Antibody Fv variants against a NUDIX family hydrolase

The target was a NUDIX family hydrolase from Nitrososphaeria: MKKDEVLSDSIRNKPSMVVTSVLKNQSEVLILRRSMNVKTMQEKWAGVSGYLEKNEDLLSRALIEIYEETRINKDELILRKIFNQLSVHIHNELMVIIQPFCFVSNTRKVLLDWEHSDYYWINDNEMDDFDYVPRFKEIIVRCIKEL

The starting Fv (numbered sequentially along each chain, with H: for heavy, L: for light and no prefix for target residues) was: VH: EVQLVESGGGLVQPGGSLRLSCAASGFSFRFIKMNWVRQAPGKGLEWVGEIIHGRESDTTHYAESVKGRFTISRDDSKNSLYLQMNSLKTEDTAVYYCARNGPPDPTPLDSSFTLDPWGQGTTVTVSS VL: DIVMTQTPLSLSVTPGQPASISCKSSQSLVDMYLLQALNWVLQKPGQSPQRLIYEASNRASGVPDRFSGSGSGTDFTLKISRVEAEDVGVYYCMQNFNRYTFGQGTKLEIK

In silico complex, binder last:
């Protein structure tokens, strides 16, 4: 599934559901840099995200996206928190609903797919240095504080 | 206070080379995307290129007008940004600014970065 | 590349009167999260450029509330409700949707 194609469809239809996961290892969190191969928000930093597919469970989608984007298996992950959903509106119309997840990862090994060009495990002191996709910094902050 | 100070401008003949520097202070430099923007005499602003820090190597992008002739680099231990300009042409004559892709001050939790601040600029004149 | 087109290129305004500058982009600058990747930059005479408006409508710190930005998609406007002497300079729109491109600039002068 290409993110750019899914994003275009969500603008035309009822609100799309997006899962976004923050992965924590010790005191650091994983951020991924969107590559030049994506249509929107190139080179901005994001968590592990993807659109919910038809008839799909949100947690299942989150685990699939984590594997596809980082190659981290679910047996390396501990779900720590499911946060309340966030809403994104365009011209007062609800366009995207984000389901945040917070995981602890037992591994720091990341193998990126073609949609991401780089990654970092970052700490609190570094968090303000990155240009994130919308709402992602908010999710990071909540994940760090709630754990 | 966030500050950017460019240096290294001067007079150079067509076909020559020149290296510009930008010293950064007042912010955590290592992961910040940095840019060069130029302004020809009496003309508007033109983005020259950007550099983004990477784990193994930096990522750079350039305007078509300078691709292949200009190289952007950074030295994070010195909080410095560089622009190596080769095969200079008269149309490269401009004031060159470095600019940070940075947050608003104060930084809202959910805000987009944009070019802020800009340095004072350094003048490059390419003339025979 | 995303082309940014400003109109007018020059504006002469009596102090206290309003001013309006238009910026059009060759493609939509709105992302899926409603953010408008459109900025306004002011270069006062003899000075470096400085940020004025970000995300189409948000004033940068220290920018007076007589400046307002509006618009979405491909059509954007900067308005100054009452022009003052210190507003003289060249105003650029700039997109940061994919890298950066600038409009041609609009020179604002006092009549």
């Amino acid at each position: 599934m290409k993110k750019d194609e899914v994003l275009s469809d969500s603008i035309r239809n009822k609100p799309s559901m997006v899962v976004t996961s923050v992965l924590k290892n010790q005191s650091e969190v994983l951020i991924l840099r969107r590559s030049m191969n994506v249509k929107t928000m190139q080179e901005k930093w994001a968590g592990v995200s993807g659109y919910l597919e038809k008839n799909e469970d949100l947690l299942s989608r989150a685990l699939i996206e984590i594997y596809e984007e980082t190659r981290i298996n679910k047996d390396e992950l501990i779900l720590r928190k499911i946060f309340n959903q966030l809403s994104v509106h365009i011209h007062n119309e609800l366009m995207v609903i984000i389901q945040p997840f917070c995981f602890v990862s037992n591994t720091r090994k990341v193998l990126l797919d073609w949609e991401h060009s780089d990654y970092y495990w970052i700490n609190d002191n570094e968090m303000d240095d990155f240009d994130y996709v919308p709402r992602f910094k908010e999710i990071i902050v909540r994940c760090i504080k709630e754990l | 206070e966030v500050q950017l100070v460019e240096s290294g401008g001067g007079l150079v003949q067509p076909g020559g080379s020149l290296r510009l520097s930008c010293a950064a202070s007042g912010f955590s430099f290592r992961f910040i995307k940095m840019n060069w923007v130029r302004q020809a005499p009496g003309k508007g602003l033109e983005w020259v290129g950007e550099i983004i820090h990477g784990r193994e190597s930096d990522t750079t992008h350039y305007a078509e007008s300078v691709k292949g002739r200009f190289t952007i680099s950074r030295d994070d231990s010195k909080n410095s940004l560089y622009l190596q300009m080769n095969s200079l042409k008269t149309e490269d004559t401009a004031v060159y600014y470095c600019a940070r892709n940075g947050p608003p001050d104060p930084t809202p939790l959910d805000s987009s970065f944009t070019l802020d601040p800009w340095g004072q600029g350094t003048t490059v004149t390419v003339s025979s | 590349d995303i082309v940014m087109t400003q109109t007018p290129l020059s504006l002469s305004v009596t102090p206290g009167q309003p001013a309006s500058i238009s910026c059009k982009s060759s493609q939509s600058l709105v992302d899926m999260y409603l953010l408008q990747a459109l900025n306004w930059v002011l270069q006062k005479p003899g000075q470096s450029p400085q940020r004025l408006i970000y995300e189409a409508s948000n004033r940068a710190s220290g920018v007076p509330d007589r400046f307002s930005g509006s618009g979405s998609g491909t059509d954007f406007t900067l308005k100054i409700s009452r022009v003052e002497a210190e507003d003289v300079g060249v105003y650029y729109c700039m997109q940061n949707f994919n890298r950066y491109t600038f409009g041609q600039g609009t020179k604002l002068e006092i009549k």

All structures were generated by modelling, and all effects on binding were predicted from them rather than measured.

1. The variant with S to I at position L:28 and L to I at position L:34, both in CDR-L1, gained predicted affinity over the start. L:L34 had only grazed I90, whereas L:I34 packed against V88, H89 and I90, and L:Y33 reached I98. Position L:28 made no lasting contact in either form. Added hydrophobic packing may have helped, although neither substitution was tested alone. Both entered the running best.

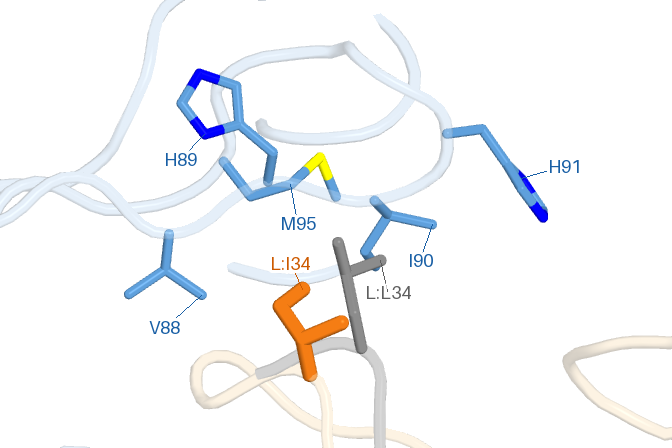
L to I at position L:34 near V88, H89 and I90, with the old side chain gray, the new one orange and target residues blue. The close-ups each come from a single predicted structure, whose polar contacts are dashed; the text follows the consensus of the predictions, so the two can differ.

2. H to K at position H:53 (CDR-H2) with D to E at position L:31 (CDR-L1), when compared with the running best, produced tighter predicted binding. H:K53 kept the hydrogen bond from its backbone to R33 and now used its backbone to bond Y120 too. L:E31 still lay against T40 but lacked the aspartate's hydrogen bond to it and contact with M41. These contacts did not readily explain the gain. Both substitutions were kept.

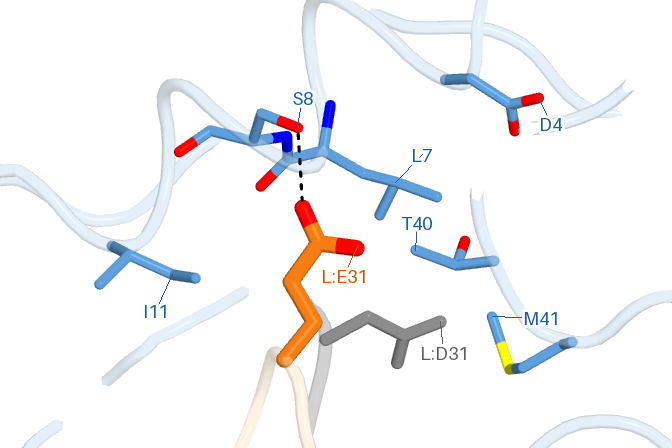
D to E at position L:31, beside T40 and M41.

3. The likely effect of E to V at position L:31 was that binding got neither stronger nor weaker. Valine rested on M41 instead of T40, while L:Y33 gained contact with I98 and L:I34 lost contact with P134. The exchanges apparently balanced, and glutamate stayed.

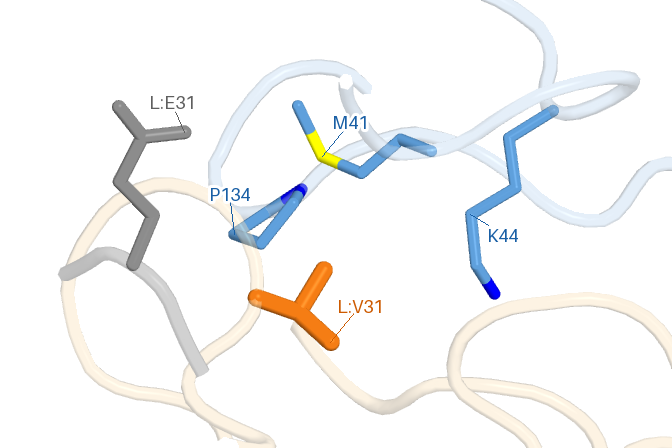
E to V at position L:31 near M41, K44 and P134, with the old binder laid onto the new pose.

4. The variant with L to D at position L:35 (CDR-L1) and N to S at position L:98 (CDR-L3) kept about the same predicted affinity. L:L35 had packed against P134 and L:N98 had brushed Q42, but neither replacement held a steady contact. Those interactions therefore seemed dispensable in this setting. The running best was unchanged.

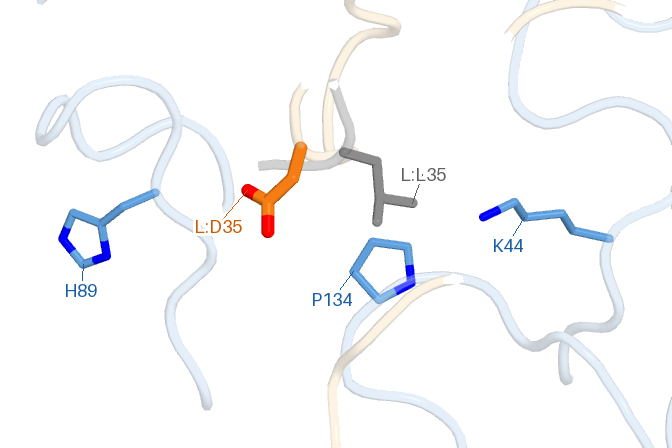
L to D at position L:35, with K44, H89 and P134.

5. I to E at position H:52 (CDR-H2), when compared with the running best, produced tighter modelled binding. Isoleucine had lain against the charged residues R33 and E43. Glutamate kept the R33 packing and added a salt bridge to it, which probably suited this polar patch better. Elsewhere, L:R99 paired with E43 and L:E31 hydrogen-bonded to the M41 backbone, although H:T59 lost its bond to R33 and H:E50 came near the like charge of E43. The substitution was carried forward.

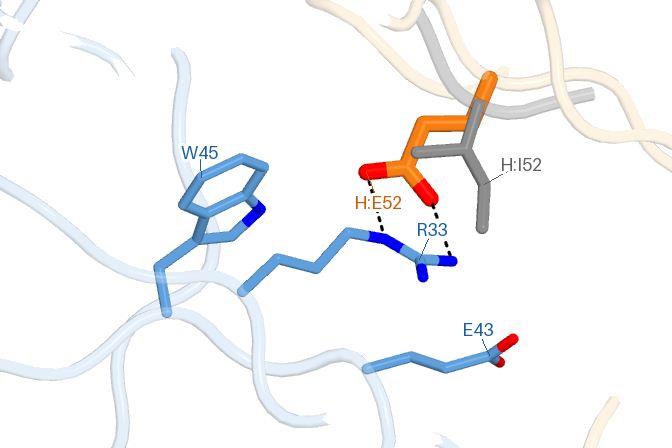
I to E at position H:52, with R33, E43 and W45.

6. The expected effect of I to G at position L:34 was that binding got stronger. Glycine gave up the packing on H89 and I90, yet L:M32 gained contacts with V133 and P134. Removing the side chain may have let the loop settle better, suggesting that bulk at L:34 mattered less than the placement of its neighbours. Glycine joined the running best.

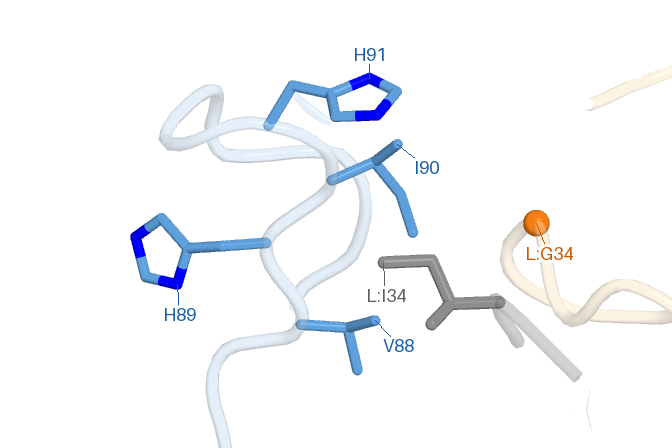
I to G at position L:34, beside V88, H89 and I90.

7. The variant with R to W at position H:55 (CDR-H2) and R to G at position L:99 (CDR-L3) lost a great deal of predicted affinity. H:R55 had lain along the target strand from D118 to Y120, hydrogen-bonding to it and forming a salt bridge with D118, while L:R99 had paired with E43. The variant could not be placed reliably, so its contacts were unknown, but neither replacement could supply a positive charge. Both were dropped.

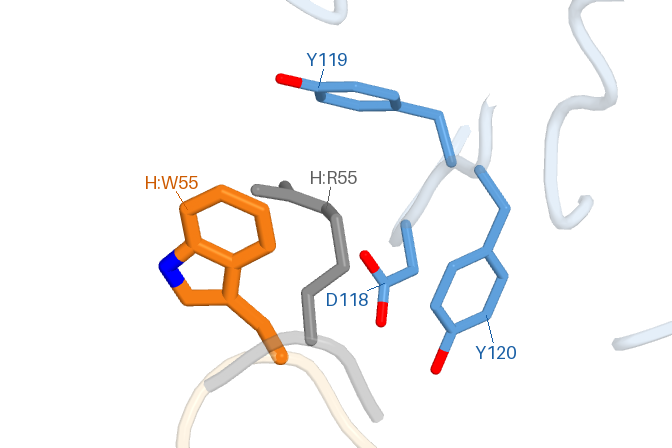
R to W at position H:55 near D118, Y119 and Y120, with the variant laid onto the earlier design's pose.

8. G to I at position H:54 (CDR-H2), when compared with the running best, produced looser predicted binding. Glycine had only skimmed D118 and Y120. Isoleucine packed against R33 and D118, but H:E52 lost its packing on R33, and H:R55 lost both its packing on Y120 and its bond to the Y119 backbone. The added bulk seemed to displace more valuable interactions, and glycine remained.

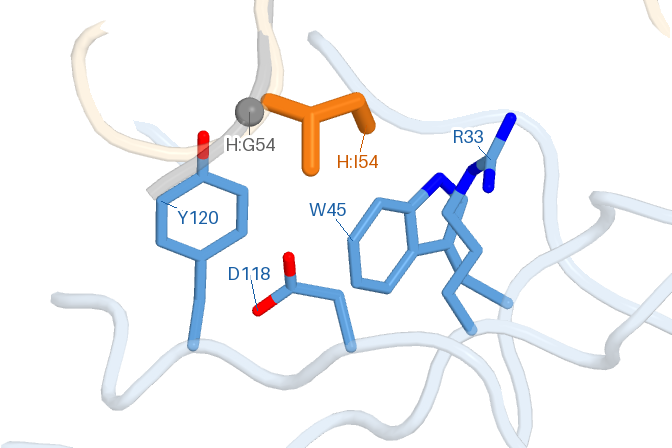
G to I at position H:54, among R33, W45, D118 and Y120.

9. The likely effect of R to L at position L:99 was that binding got neither stronger nor weaker. Leucine lost the salt bridge and made only glancing contact with M36 and E43. However, the framework residue H:H61 now packed against M36 and hydrogen-bonded to E43, perhaps compensating. Arginine was retained, though its charge appeared replaceable.

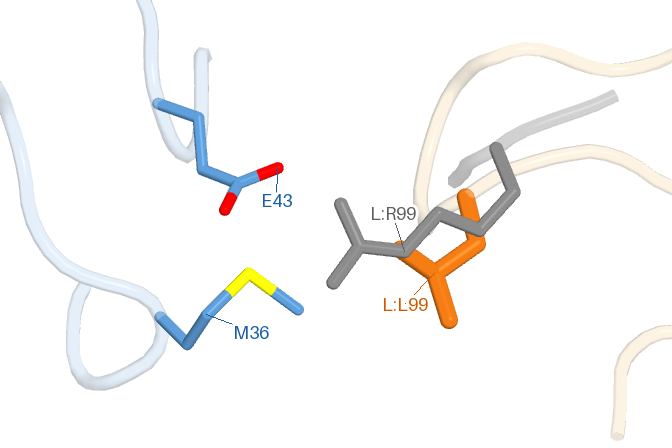
R to L at position L:99, beside M36 and E43.

10. The variant with N to R at position L:98 kept roughly its computed affinity. Asparagine had scarcely reached M36, whereas arginine hydrogen-bonded to Q42. A new hydrogen bond often gains little because it replaces bonds to water, which may have applied here. The substitution was not adopted.

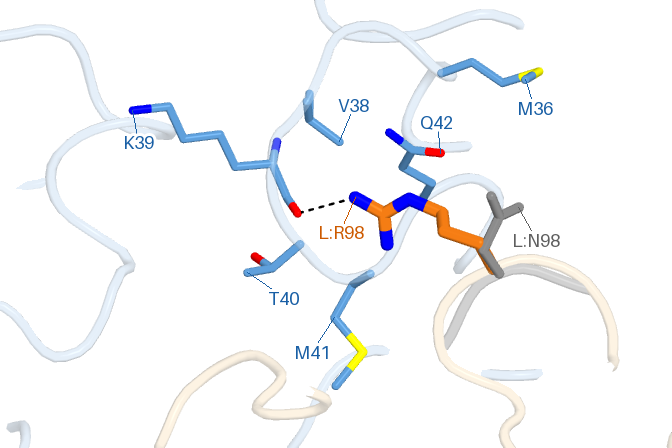
N to R at position L:98, near M36, M41 and Q42.

11. F to H at position H:31 (CDR-H1) with N to S at position L:96 (CDR-L3), when compared with the running best, produced looser predicted binding. Phenylalanine had nestled against Y120, E126, D129 and F130, and the smaller, more polar histidine kept only the aromatic partners. L:S96 lost a faint contact with K44, and L:M32 left V133 and P134. Poorer ring packing was a plausible cause, but it was not isolated. Neither substitution was kept.

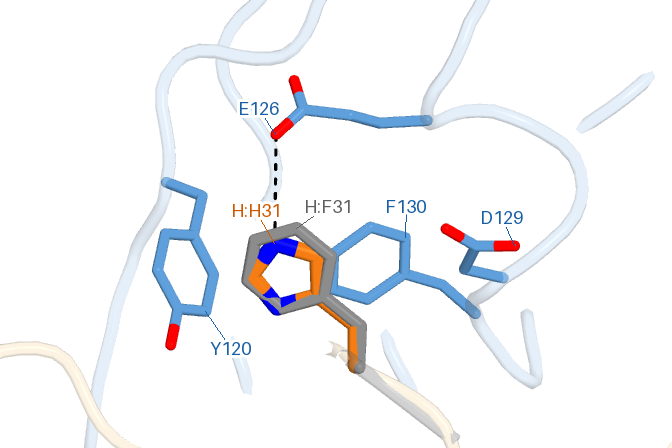
F to H at position H:31, with Y120, E126, D129 and F130.

12. The expected effect of G to Q at position H:54 with R to Y at position H:55 was that binding got much weaker. No trustworthy pose emerged. The pair put a side chain where isoleucine had been unfavorable and removed the arginine that paired with D118, so either change could have contributed. The running best stood.

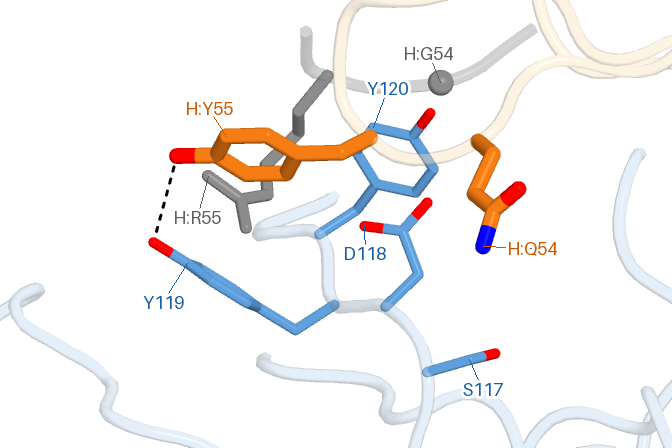
G to Q at position H:54 and R to Y at position H:55, alongside D118, Y119 and Y120.

13. The variant with E to R at position H:52 and R to K at position L:99 lost predicted affinity heavily. H:R52 formed a salt bridge with E43 but set a positive charge beside R33, glutamate's former partner. L:K99 lost its own link to E43. Since leucine had been tolerated at L:99, repulsion from R33 was the likelier cause. Both substitutions were discarded.

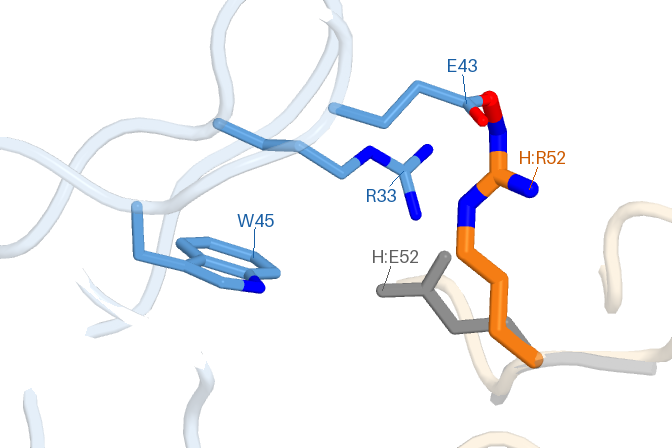
E to R at position H:52, with R33, E43 and W45.

14. S to M at position H:28 (CDR-H1), when compared with the running best, produced looser modelled binding. Serine had hydrogen-bonded to D129 on a target helix, whereas methionine, which has no side-chain donor, merely brushed N125 and D129. Losing that bond probably mattered, although H:L109 also left E138 and L:M32 left V133 and P134. Serine stayed.

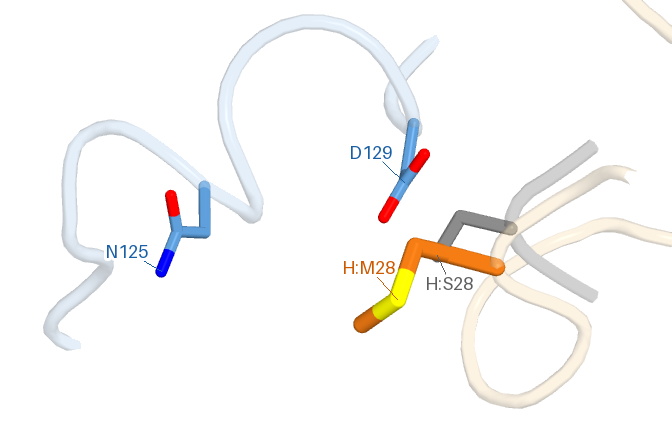
S to M at position H:28, beside N125 and D129.

15. The predicted effect of E to L at position L:31 was that binding got weaker. Leucine still packed against M41 but could not hydrogen-bond to its backbone, and L:M32 lost V133 and P134. That bond had appeared only in round 5, which might explain why the likewise nonpolar valine was tolerated in round 3. Glutamate was retained.

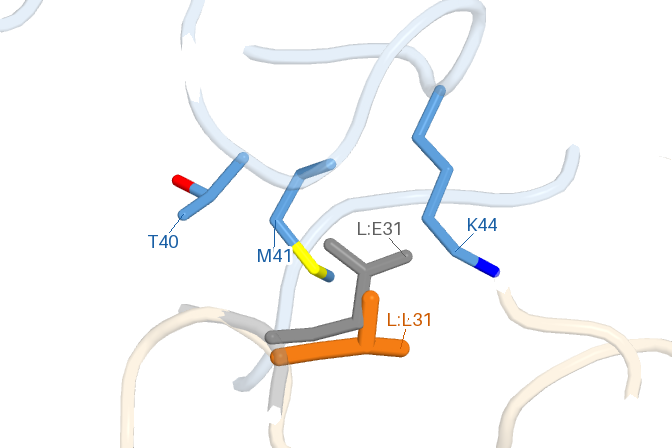
E to L at position L:31, near T40, M41 and K44.

16. The variant with E to G at position H:52 and D to N at position H:110 (CDR-H3) lost predicted affinity. Glycine gave up the salt bridge to R33 and a hydrogen bond to W45. Asparagine still touched R135 but lost the salt bridge, the bond to its backbone and the packing on P134. The pose shifted, taking H:S28 off D129 and H:F31 off Y120 and E126. The acids had probably helped position the binder, though their effects could not be separated. Neither substitution was adopted.

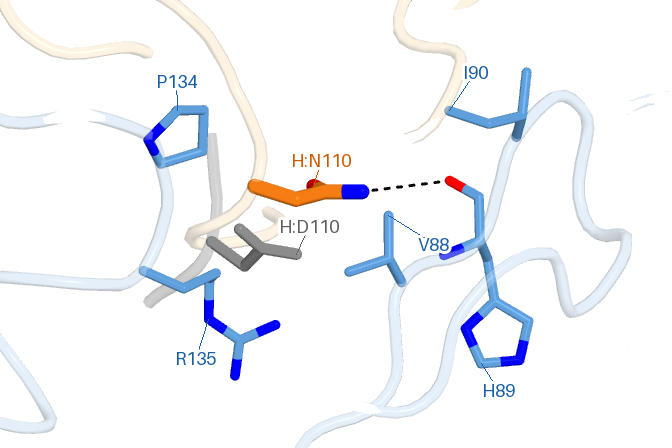
D to N at position H:110 near P134 and R135, with the old binder laid onto the new pose.

The best design overall came from round 6 and was predicted to bind far better than the start, through a confidently modelled interface. It carried H:E52, H:K53, L:I28, L:E31 and L:G34.

Its sequence was: VH: EVQLVESGGGLVQPGGSLRLSCAASGFSFRFIKMNWVRQAPGKGLEWVGEIEKGRESDTTHYAESVKGRFTISRDDSKNSLYLQMNSLKTEDTAVYYCARNGPPDPTPLDSSFTLDPWGQGTTVTVSS VL: DIVMTQTPLSLSVTPGQPASISCKSSQILVEMYGLQALNWVLQKPGQSPQRLIYEASNRASGVPDRFSGSGSGTDFTLKISRVEAEDVGVYYCMQNFNRYTFGQGTKLEIK

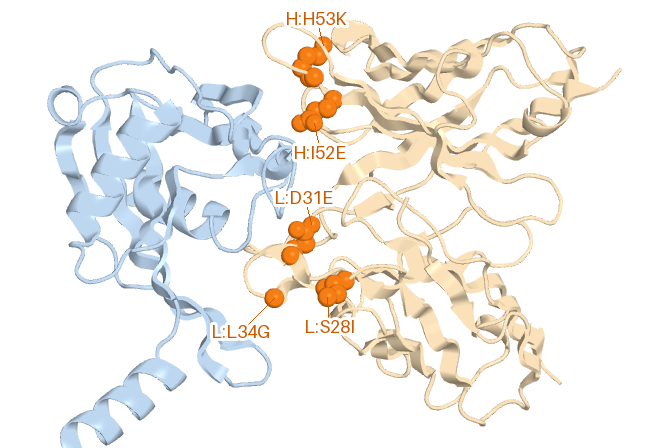
The whole final complex, with the target pale blue, the binder pale orange and side chains that differ from the start as orange spheres.

Against this target, the predictions favored complementary charges on the heavy chain: glutamate at H:52 for R33 and, on evidence from paired substitutions, arginine at H:55 for D118 and aspartate at H:110 for R135. Around D129 and F130, they favored a small hydrogen-bond donor at H:28 and probably phenylalanine at H:31. The hydrophobic H:I32, H:L109 and H:F113 also carried the interface but were never varied.

On the light chain, the predictions favored glutamate at L:31 for the M41 backbone and glycine at L:34, with L:M32 and L:Y33 covering the nonpolar surface around P134. Positions L:35, L:98 and L:99 tolerated some change. The features to avoid were bulk at H:54, a positive charge facing R33, aromatic replacements for H:R55, and nonpolar side chains in place of those hydrogen-bonded to D129 and M41.